# Designing a Nanobody Against a DUF4468 Protein

The target is a DUF4468 domain-containing protein from Antarcticibacterium, and the sequence used may be just one domain of it.

Target sequence: MKITLLFLLVLTTTSGISQEVYTSHATQHFPSAEVISMDRVITVDDQKITIKSVTNENKVKIQTLQITGKVTNYDNGYSFVEYRCTTRNSRSPSTVIIKKDRPSFITLLQPSLTDHNTLEELKILLDR

The binder is a 120-residue nanobody (VHH), numbered sequentially along its chain rather than by an antibody scheme.

Starting design: QVQLQESGGGLVQPGGSLRLSCAASGSISSINSMGWYRQTPGNQRELVATITSRGVTNYADSLKGRFTISRENAENTVYLQMNSLKPEDTAIYYCKYFGLDDDFKRLTYWGQGTQVTVSS

A model of the two together, with the target as the first chain:
Amino acid sequence: MKITLLFLLVLTTTSGISQEVYTSHATQHFPSAEVISMDRVITVDDQKITIKSVTNENKVKIQTLQITGKVTNYDNGYSFVEYRCTTRNSRSPSTVIIKKDRPSFITLLQPSLTDHNTLEELKILLDR
Amino acid sequence: QVQLQESGGGLVQPGGSLRLSCAASGSISSINSMGWYRQTPGNQRELVATITSRGVTNYADSLKGRFTISRENAENTVYLQMNSLKPEDTAIYYCKYFGLDDDFKRLTYWGQGTQVTVSS
């Protein structure tokens, strides 16, 4: 069975880049607090944040956010990392906020697709 | 392009039950949430319950246990079972549809509302 051995060999050599990976099955949209079901994989390394989202019929939508700044903030006794980001085609900044220790969600602030003067807030609810 | 048809409201005595229905038709996205909000005069609409197309529910904390939301995806219909009704549940109940199109643009539609009155 060559397929079983190939699964063990699918691991490519890595360049030693540190990477955090998060998974999600639900996203909360603000200001309404509406929750929707959506599968996502969020990857964070030193240079970018990648959000893969599964849409209709197992189609994948990929959002790549280039990290341009990183600030550690403190709120109510907890440390949060604020990533300042741009998109690959960027003209408008995005912000990603992740609690440093055992986050339960990732906050994404991004320009609205329908009104360029407003921000969309998402809380991507993380799996355990 | 989404139309919502509500039904099932009415007058009921305290302690009674009602079942609300909301059927969605038109261009239904695969990524959506449907549910119920309610409104009393002089107040903003408040969350009652929502359910996603994959069956994930969300309830207002005070209503969990008495109200149950369910969904029939084959007909894009959501139901709100309301048990142990109290006079303070008297309100107009609005169906809401929240969805994302293929470009992740937000789409929101409201029903016309159905009156629920809990009175002896």

The site consists mostly of strands and their adjoining loops. On the target, it includes the stretch from H29 to D39, a neighboring patch around T55, N56 and K61, and residues T114 and E120. All three of the binder's CDR loops reach it, as does framework residue Y37.

Every structure and outcome here is a computed prediction, not a laboratory measurement. Each mutant is made from, and compared with, the current lead, meaning the best design so far.

## The edges of CDR2 and CDR1

Q: What is the call on N58V: keep, cut or indifferent?

A: Keep; predicted binding improves. The binder's N58, in CDR2, only grazes target A33 and V35, whereas valine packs against V35. A small nonpolar side chain probably suits this nonpolar neighbor better than an amide does. N58V joins the current lead.

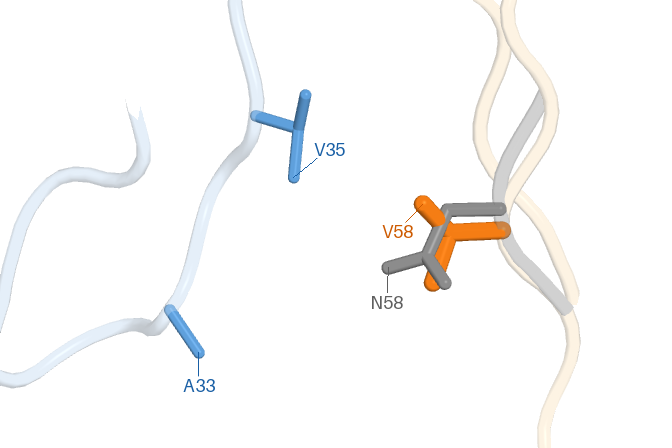
N58V beside target A33 and V35, with the old side chain in gray, the new one in orange and target residues in blue. The close-ups each come from a single predicted structure, whose polar contacts are dashed; the description keeps to bonds found in a majority of the models.

Q: Is S29H worth making?

A: Probably not; binding is predicted to fall. The binder's S29, in CDR1, lightly brushes target N56, and histidine finds no steady partner. Binder D103 also trades a backbone hydrogen bond to target K61 for a salt bridge. The ring may fit poorly here, though these small contact changes do not clearly explain the loss.

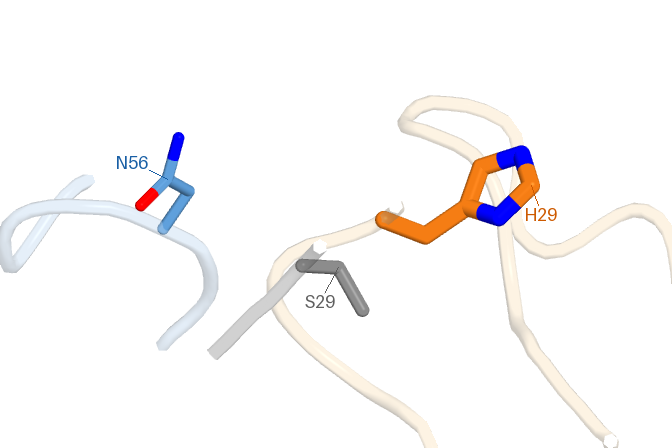
S29H with target N56.

## Across the strand at E34

Q: Should S33T+F98I bind the target worse than the current lead?

A: Yes, far worse by prediction. In the lead, binder S33 in CDR1 skims target E34, V35 and I36, while F98 in CDR3 packs against target H29, E34 and I36. The mutant cannot be placed on the target with confidence, so its contacts are unknown. Losing the broad aromatic face is a plausible cause, but the pair does not separate the two mutations.

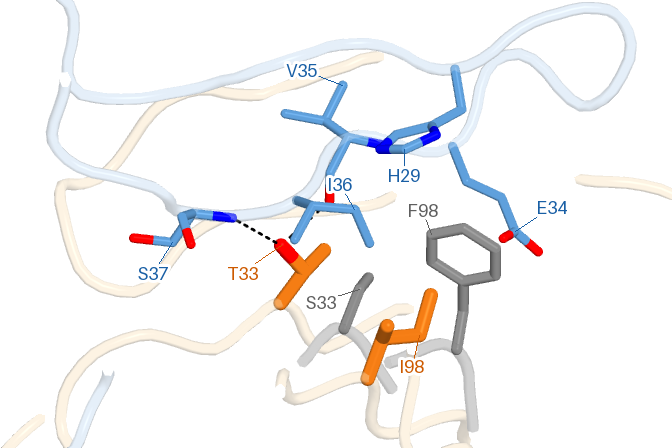
S33T+F98I with target H29, E34, V35, I36 and S37.

## CDR3, from E120 to the M38 patch

Q: Weaker or stronger: the binder with R106Q?

A: Weaker, in the model. The binder's R106 packs against target H29 and E120, forms a salt bridge with E120 and hydrogen-bonds to the backbone of F30. Glutamine keeps only H29, through packing and a hydrogen bond, and binder D103 loses its backbone bond to target K61. Arginine's reach and positive charge both appear useful here.

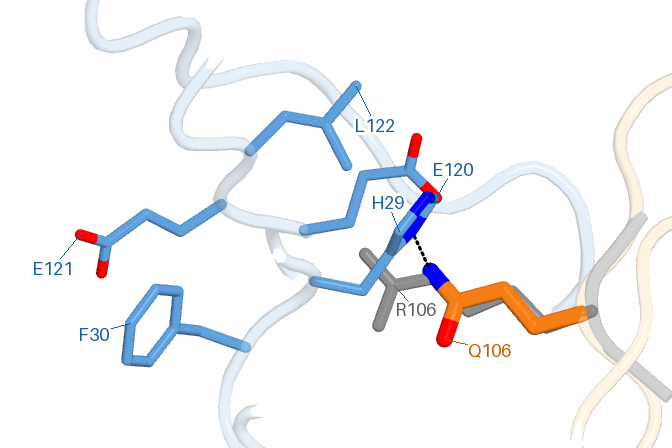
R106Q with target H29, F30, E120, E121 and L122.

Q: F104D would impair recognition of the target. True?

A: True; recognition is predicted to suffer. The binder's F104 lies against target M38, S53, T55 and K61. Aspartate retains only K61, with which it forms a salt bridge. Binder L100 gains a backbone hydrogen bond to target N56, while D103 loses its own to K61. The new charge pair apparently cannot repay the lost nonpolar packing.

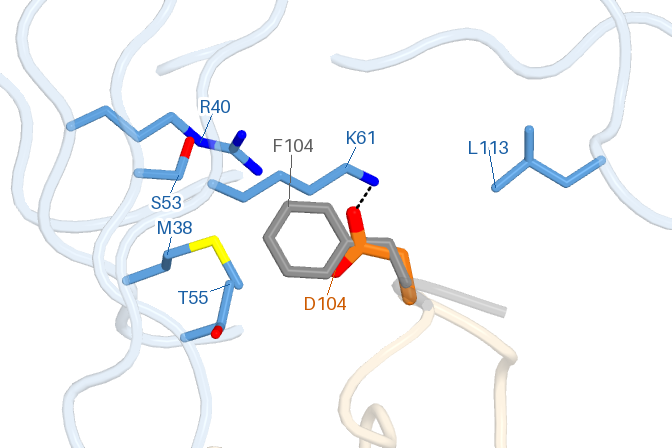
F104D with target M38, R40, S53, T55, K61 and L113.

Q: Is K105R a gain, a loss or neutral for binding?

A: Neutral, as predicted. The binder's K105 rests on target T114, and arginine extends that contact to L113. The backbone bond from binder D103 to target K61 again disappears. Either long, positive side chain seems acceptable against this loop, and the lead keeps lysine.

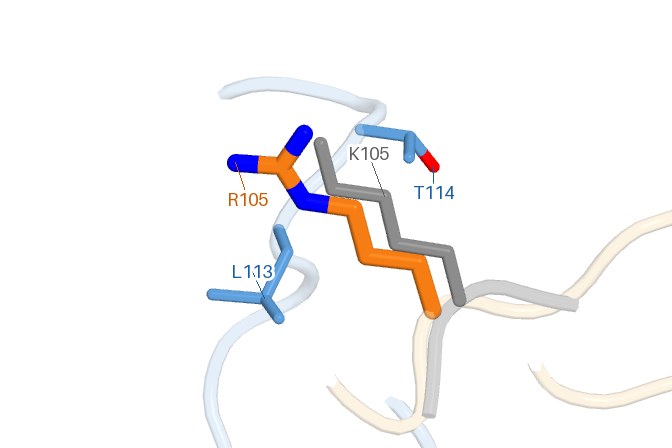
K105R with target L113 and T114.

Q: Keep, cut or indifferent: how does F104L fare?

A: Keep; predicted binding improves greatly. Leucine preserves the phenylalanine's packing against target M38, S53 and K61 but gives up T55. Binder D102 now hydrogen-bonds to that threonine, L100 packs against target M38, and S29 hydrogen-bonds to target N56. Binder I31 loses its packing on target I36, and D103 loses its backbone bond to K61.

A smaller hydrophobic side chain may cover the patch while letting its neighbors settle closer. Aspartate is smaller too, but lacks the nonpolar surface. F104L joins N58V in the current lead.

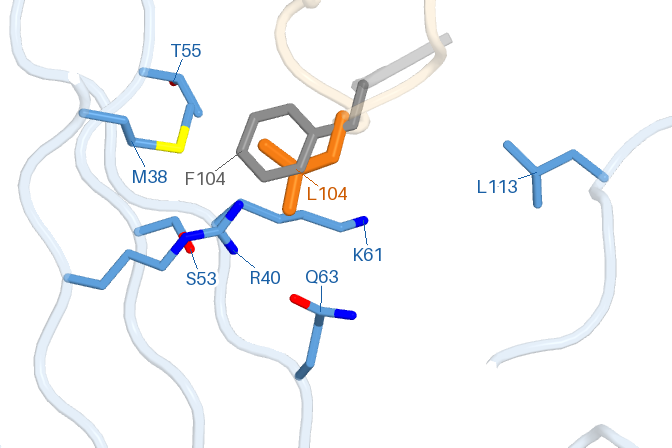
F104L with target M38, R40, S53, T55, K61, Q63 and L113.

## Polar contacts around N56 and E120

Q: Would D102E+R106Q be worthwhile?

A: Probably not; weaker binding is expected. The binder's D102, in CDR3, hydrogen-bonds to target T55 and to both the side chain and backbone of N56, and forms a salt bridge with K59. The longer glutamate keeps the salt bridge but loses those hydrogen bonds. Binder Q106 hydrogen-bonds to target H29 and E120, without arginine's salt bridge or its bonds to the F30 and E121 backbone.

Binder S29 also lets go of target N56, while I31 and L100 gain some packing. R106Q was already unfavorable alone, so the cost of D102E remains uncertain.

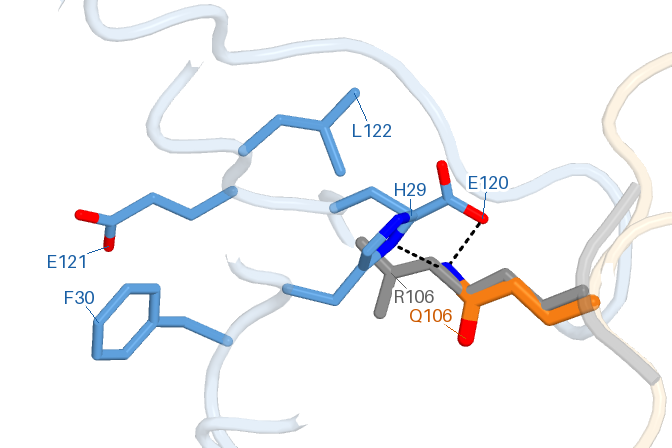
R106Q with target H29, F30, E120, E121 and L122.

Q: Is the S30K mutant expected to bind worse than the current lead?

A: No, predicted binding is about the same. The binder's S30, in CDR1, hydrogen-bonds to target N56 through both backbone and side chain. Lysine keeps only the backbone bond. Binder S29 loses its bond to N56 as well, while Y37 gains packing against target E34. The serine hydroxyl therefore seems dispensable, although the lead retains it.

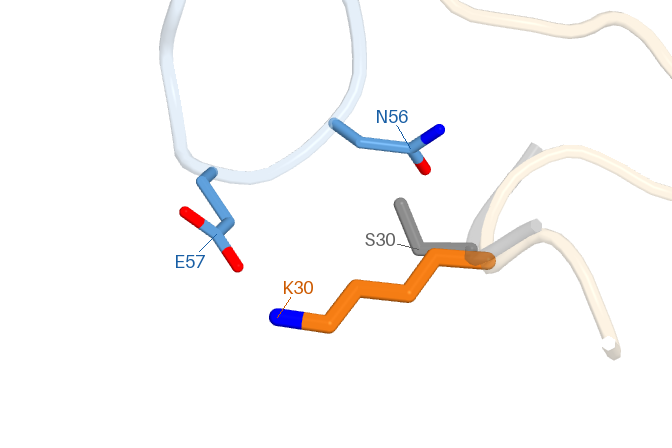
S30K with target N56 and E57.

Q: Does K105H+R106P make the binder weaker or stronger?

A: Weaker, according to the prediction. Binder K105 only grazes target L113 in this lead, and histidine packs against L113 and T114. Proline at 106, however, merely brushes T114 and loses all of arginine's contacts with target H29, F30, E120 and E121.

Binder D102 also loses hydrogen bonds to target T55 and the N56 backbone, and L104 leaves S53, though L100 gains packing on H29 and I36. Proline restricts the backbone and may reshape CDR3. It is the likelier culprit given R106Q, but it is not tested alone.

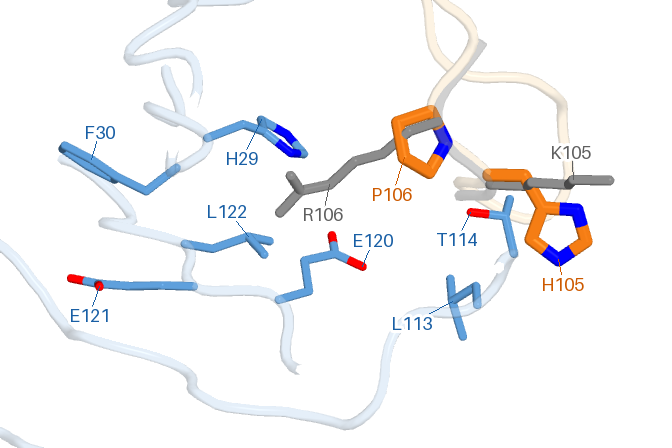
K105H+R106P with target H29, F30, L113, T114, E120, E121 and L122.

## The M38 patch and the flanking loops

Q: True or not: T52Y+L104R would impair recognition?

A: True, and the predicted damage is large. In the lead, binder T52 in CDR2 packs against target V35 and I36 and hydrogen-bonds to S37, while L104 covers M38, S53 and K61. No reliable binding arrangement emerges for the mutant. Tyrosine may crowd the strand, and arginine would bring positive charge close to target K61 and R40. Either could be responsible.

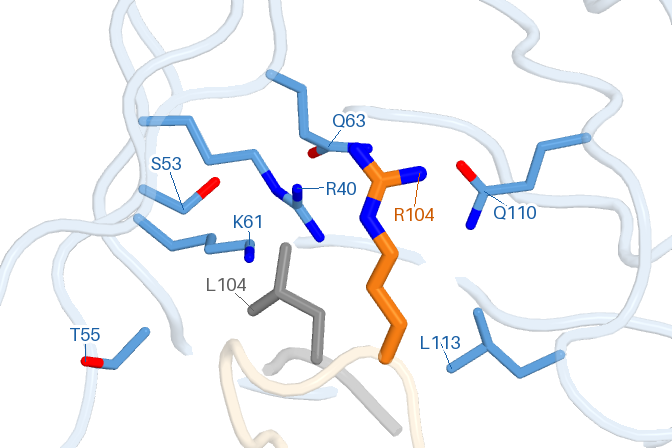
L104R, laid onto the earlier design's pose, with target R40, S53, T55, K61, Q63, Q110 and L113.

Q: Which label fits S29T+L104Y: gain, loss or neutral?

A: Loss, and a large one by prediction. The lead's S29 hydrogen-bonds to target N56, and its L104 packs against M38, S53 and K61. The model is again unsure how the mutant would sit. Tyrosine restores aromatic bulk and adds a hydroxyl where leucine outperformed phenylalanine, which may explain the result. A contribution from S29T cannot be excluded.

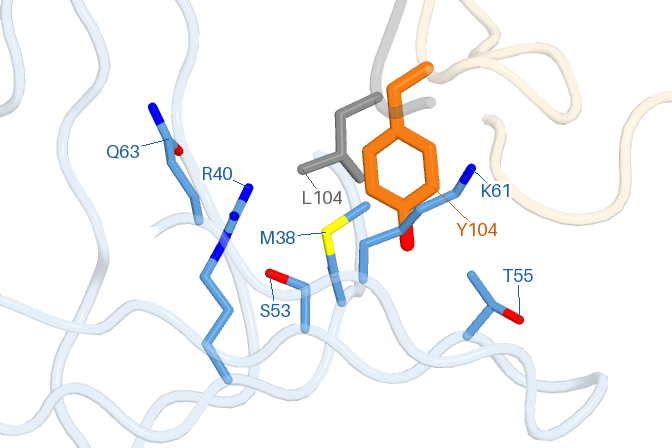
L104Y with target M38, R40, S53, T55, K61 and Q63.

## Along the strand from E34 to S37

Q: What is the call on T52E+K96H: keep, cut or indifferent?

A: Cut; modelled binding worsens. Glutamate at binder position 52 still packs against target I36 but loses V35 and the hydrogen bond to S37. In CDR3, binder K96 packs against target E34 and forms a salt bridge with it, whereas the mostly uncharged histidine offers only a hydrogen bond.

Binder S33 and Y37 pick up contacts with target E34 and S32, respectively, while CDR1 loses bonds to N56 and packing on M38. Both mutations remove a well-matched polar interaction, so neither can be singled out.

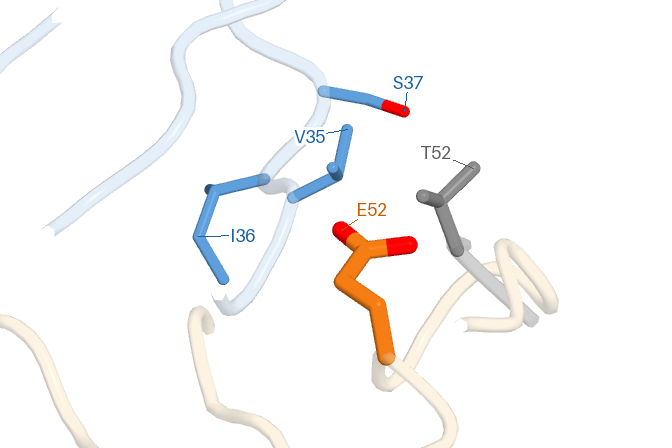
T52E with target V35, I36 and S37.

Q: Is there a case for making S30N+F98H?

A: Probably not; binding is predicted to drop sharply. Like lysine, asparagine at binder position 30 keeps only the backbone bond to target N56. Histidine at 98 still packs against target H29 and hydrogen-bonds to E34, but loses phenylalanine's packing on E34 and I36. Binder R106 also loses its bonds to the target backbone at F30 and E121, despite extra packing from I31 and L100.

Because S30K was tolerated, suspicion falls on F98H, whose smaller, polar ring may cover the strand poorly. The pair does not prove this.

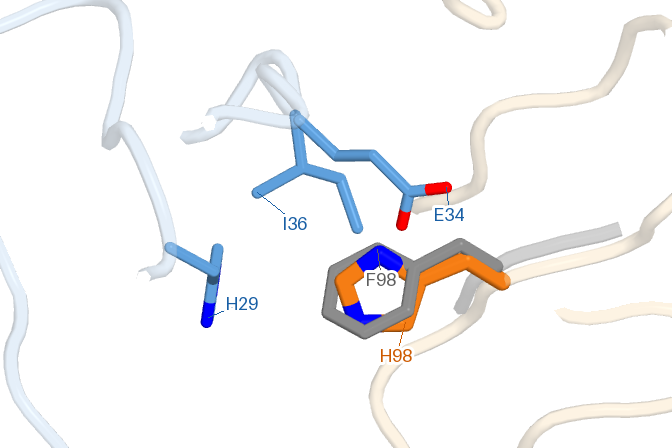
F98H with target H29, E34 and I36.

Q: Should S33T+T52S bind worse than the current lead?

A: No, it is predicted to bind better. Binder T33 keeps serine's hydrogen bond to the backbone of target V35. Binder S52 keeps threonine's bond to target S37 but gives up packing on V35 and I36. In effect, a methyl group moves from CDR2 to CDR1 while both hydroxyls remain.

The contacts do not explain the gain, and neither mutation can claim it alone. Threonine is evidently acceptable at 33 in this setting, which adds to the suspicion of F98I in the earlier pair. Both mutations join the current lead.

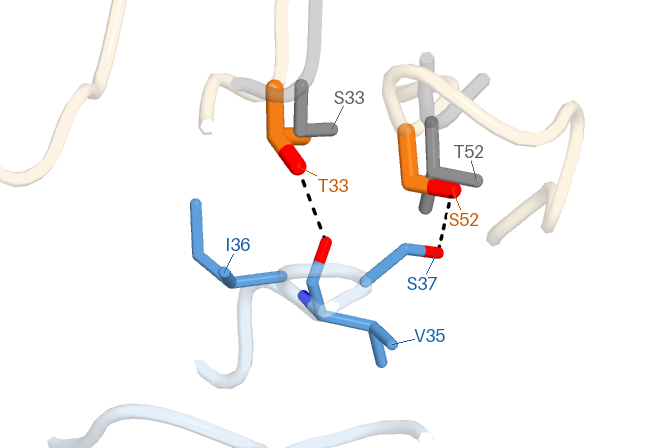
S33T+T52S with target V35, I36 and S37.

## What the target wants

The best design overall carries S33T+T52S+N58V+F104L. It is predicted to bind far better than the starting design, and its interface is modelled with confidence.

Final design: QVQLQESGGGLVQPGGSLRLSCAASGSISSINTMGWYRQTPGNQRELVATISSRGVTVYADSLKGRFTISRENAENTVYLQMNSLKPEDTAIYYCKYFGLDDDLKRLTYWGQGTQVTVSS

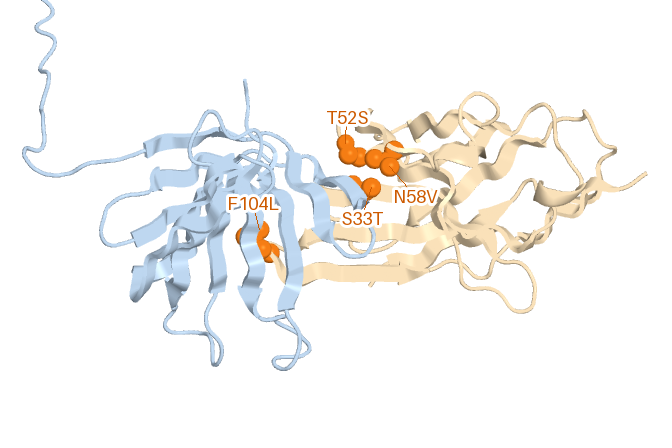
The final complex, with the target in pale blue, the binder in pale orange and side chains that differ from the start as orange spheres.

The predictions favor well-sized hydrophobic side chains on the binder. Leucine at 104, against target M38, S53, K61 and Q63, gives the clearest gain, and valine at 58 suits target V35. Phenylalanine at 98, across target H29, E34 and I36, looks worth preserving, though it was changed only in pairs.

Around these, the predictions favor matched charges, above all binder R106 with target E120 and the nearby backbone. Paired mutants also point, less firmly, to keeping binder K96 for target E34 and D102 for target T55, N56 and K59. Small hydroxyl side chains suit binder positions 33 and 52, along the strand at target V35 and S37. Positions 30 and 105 allow some latitude.

The predictions argue against aspartate at binder position 104, histidine at 29 and giving up arginine at 106. With less certainty, they also discourage arginine or tyrosine at 104, large or charged residues at 52, and replacing the phenylalanine at 98.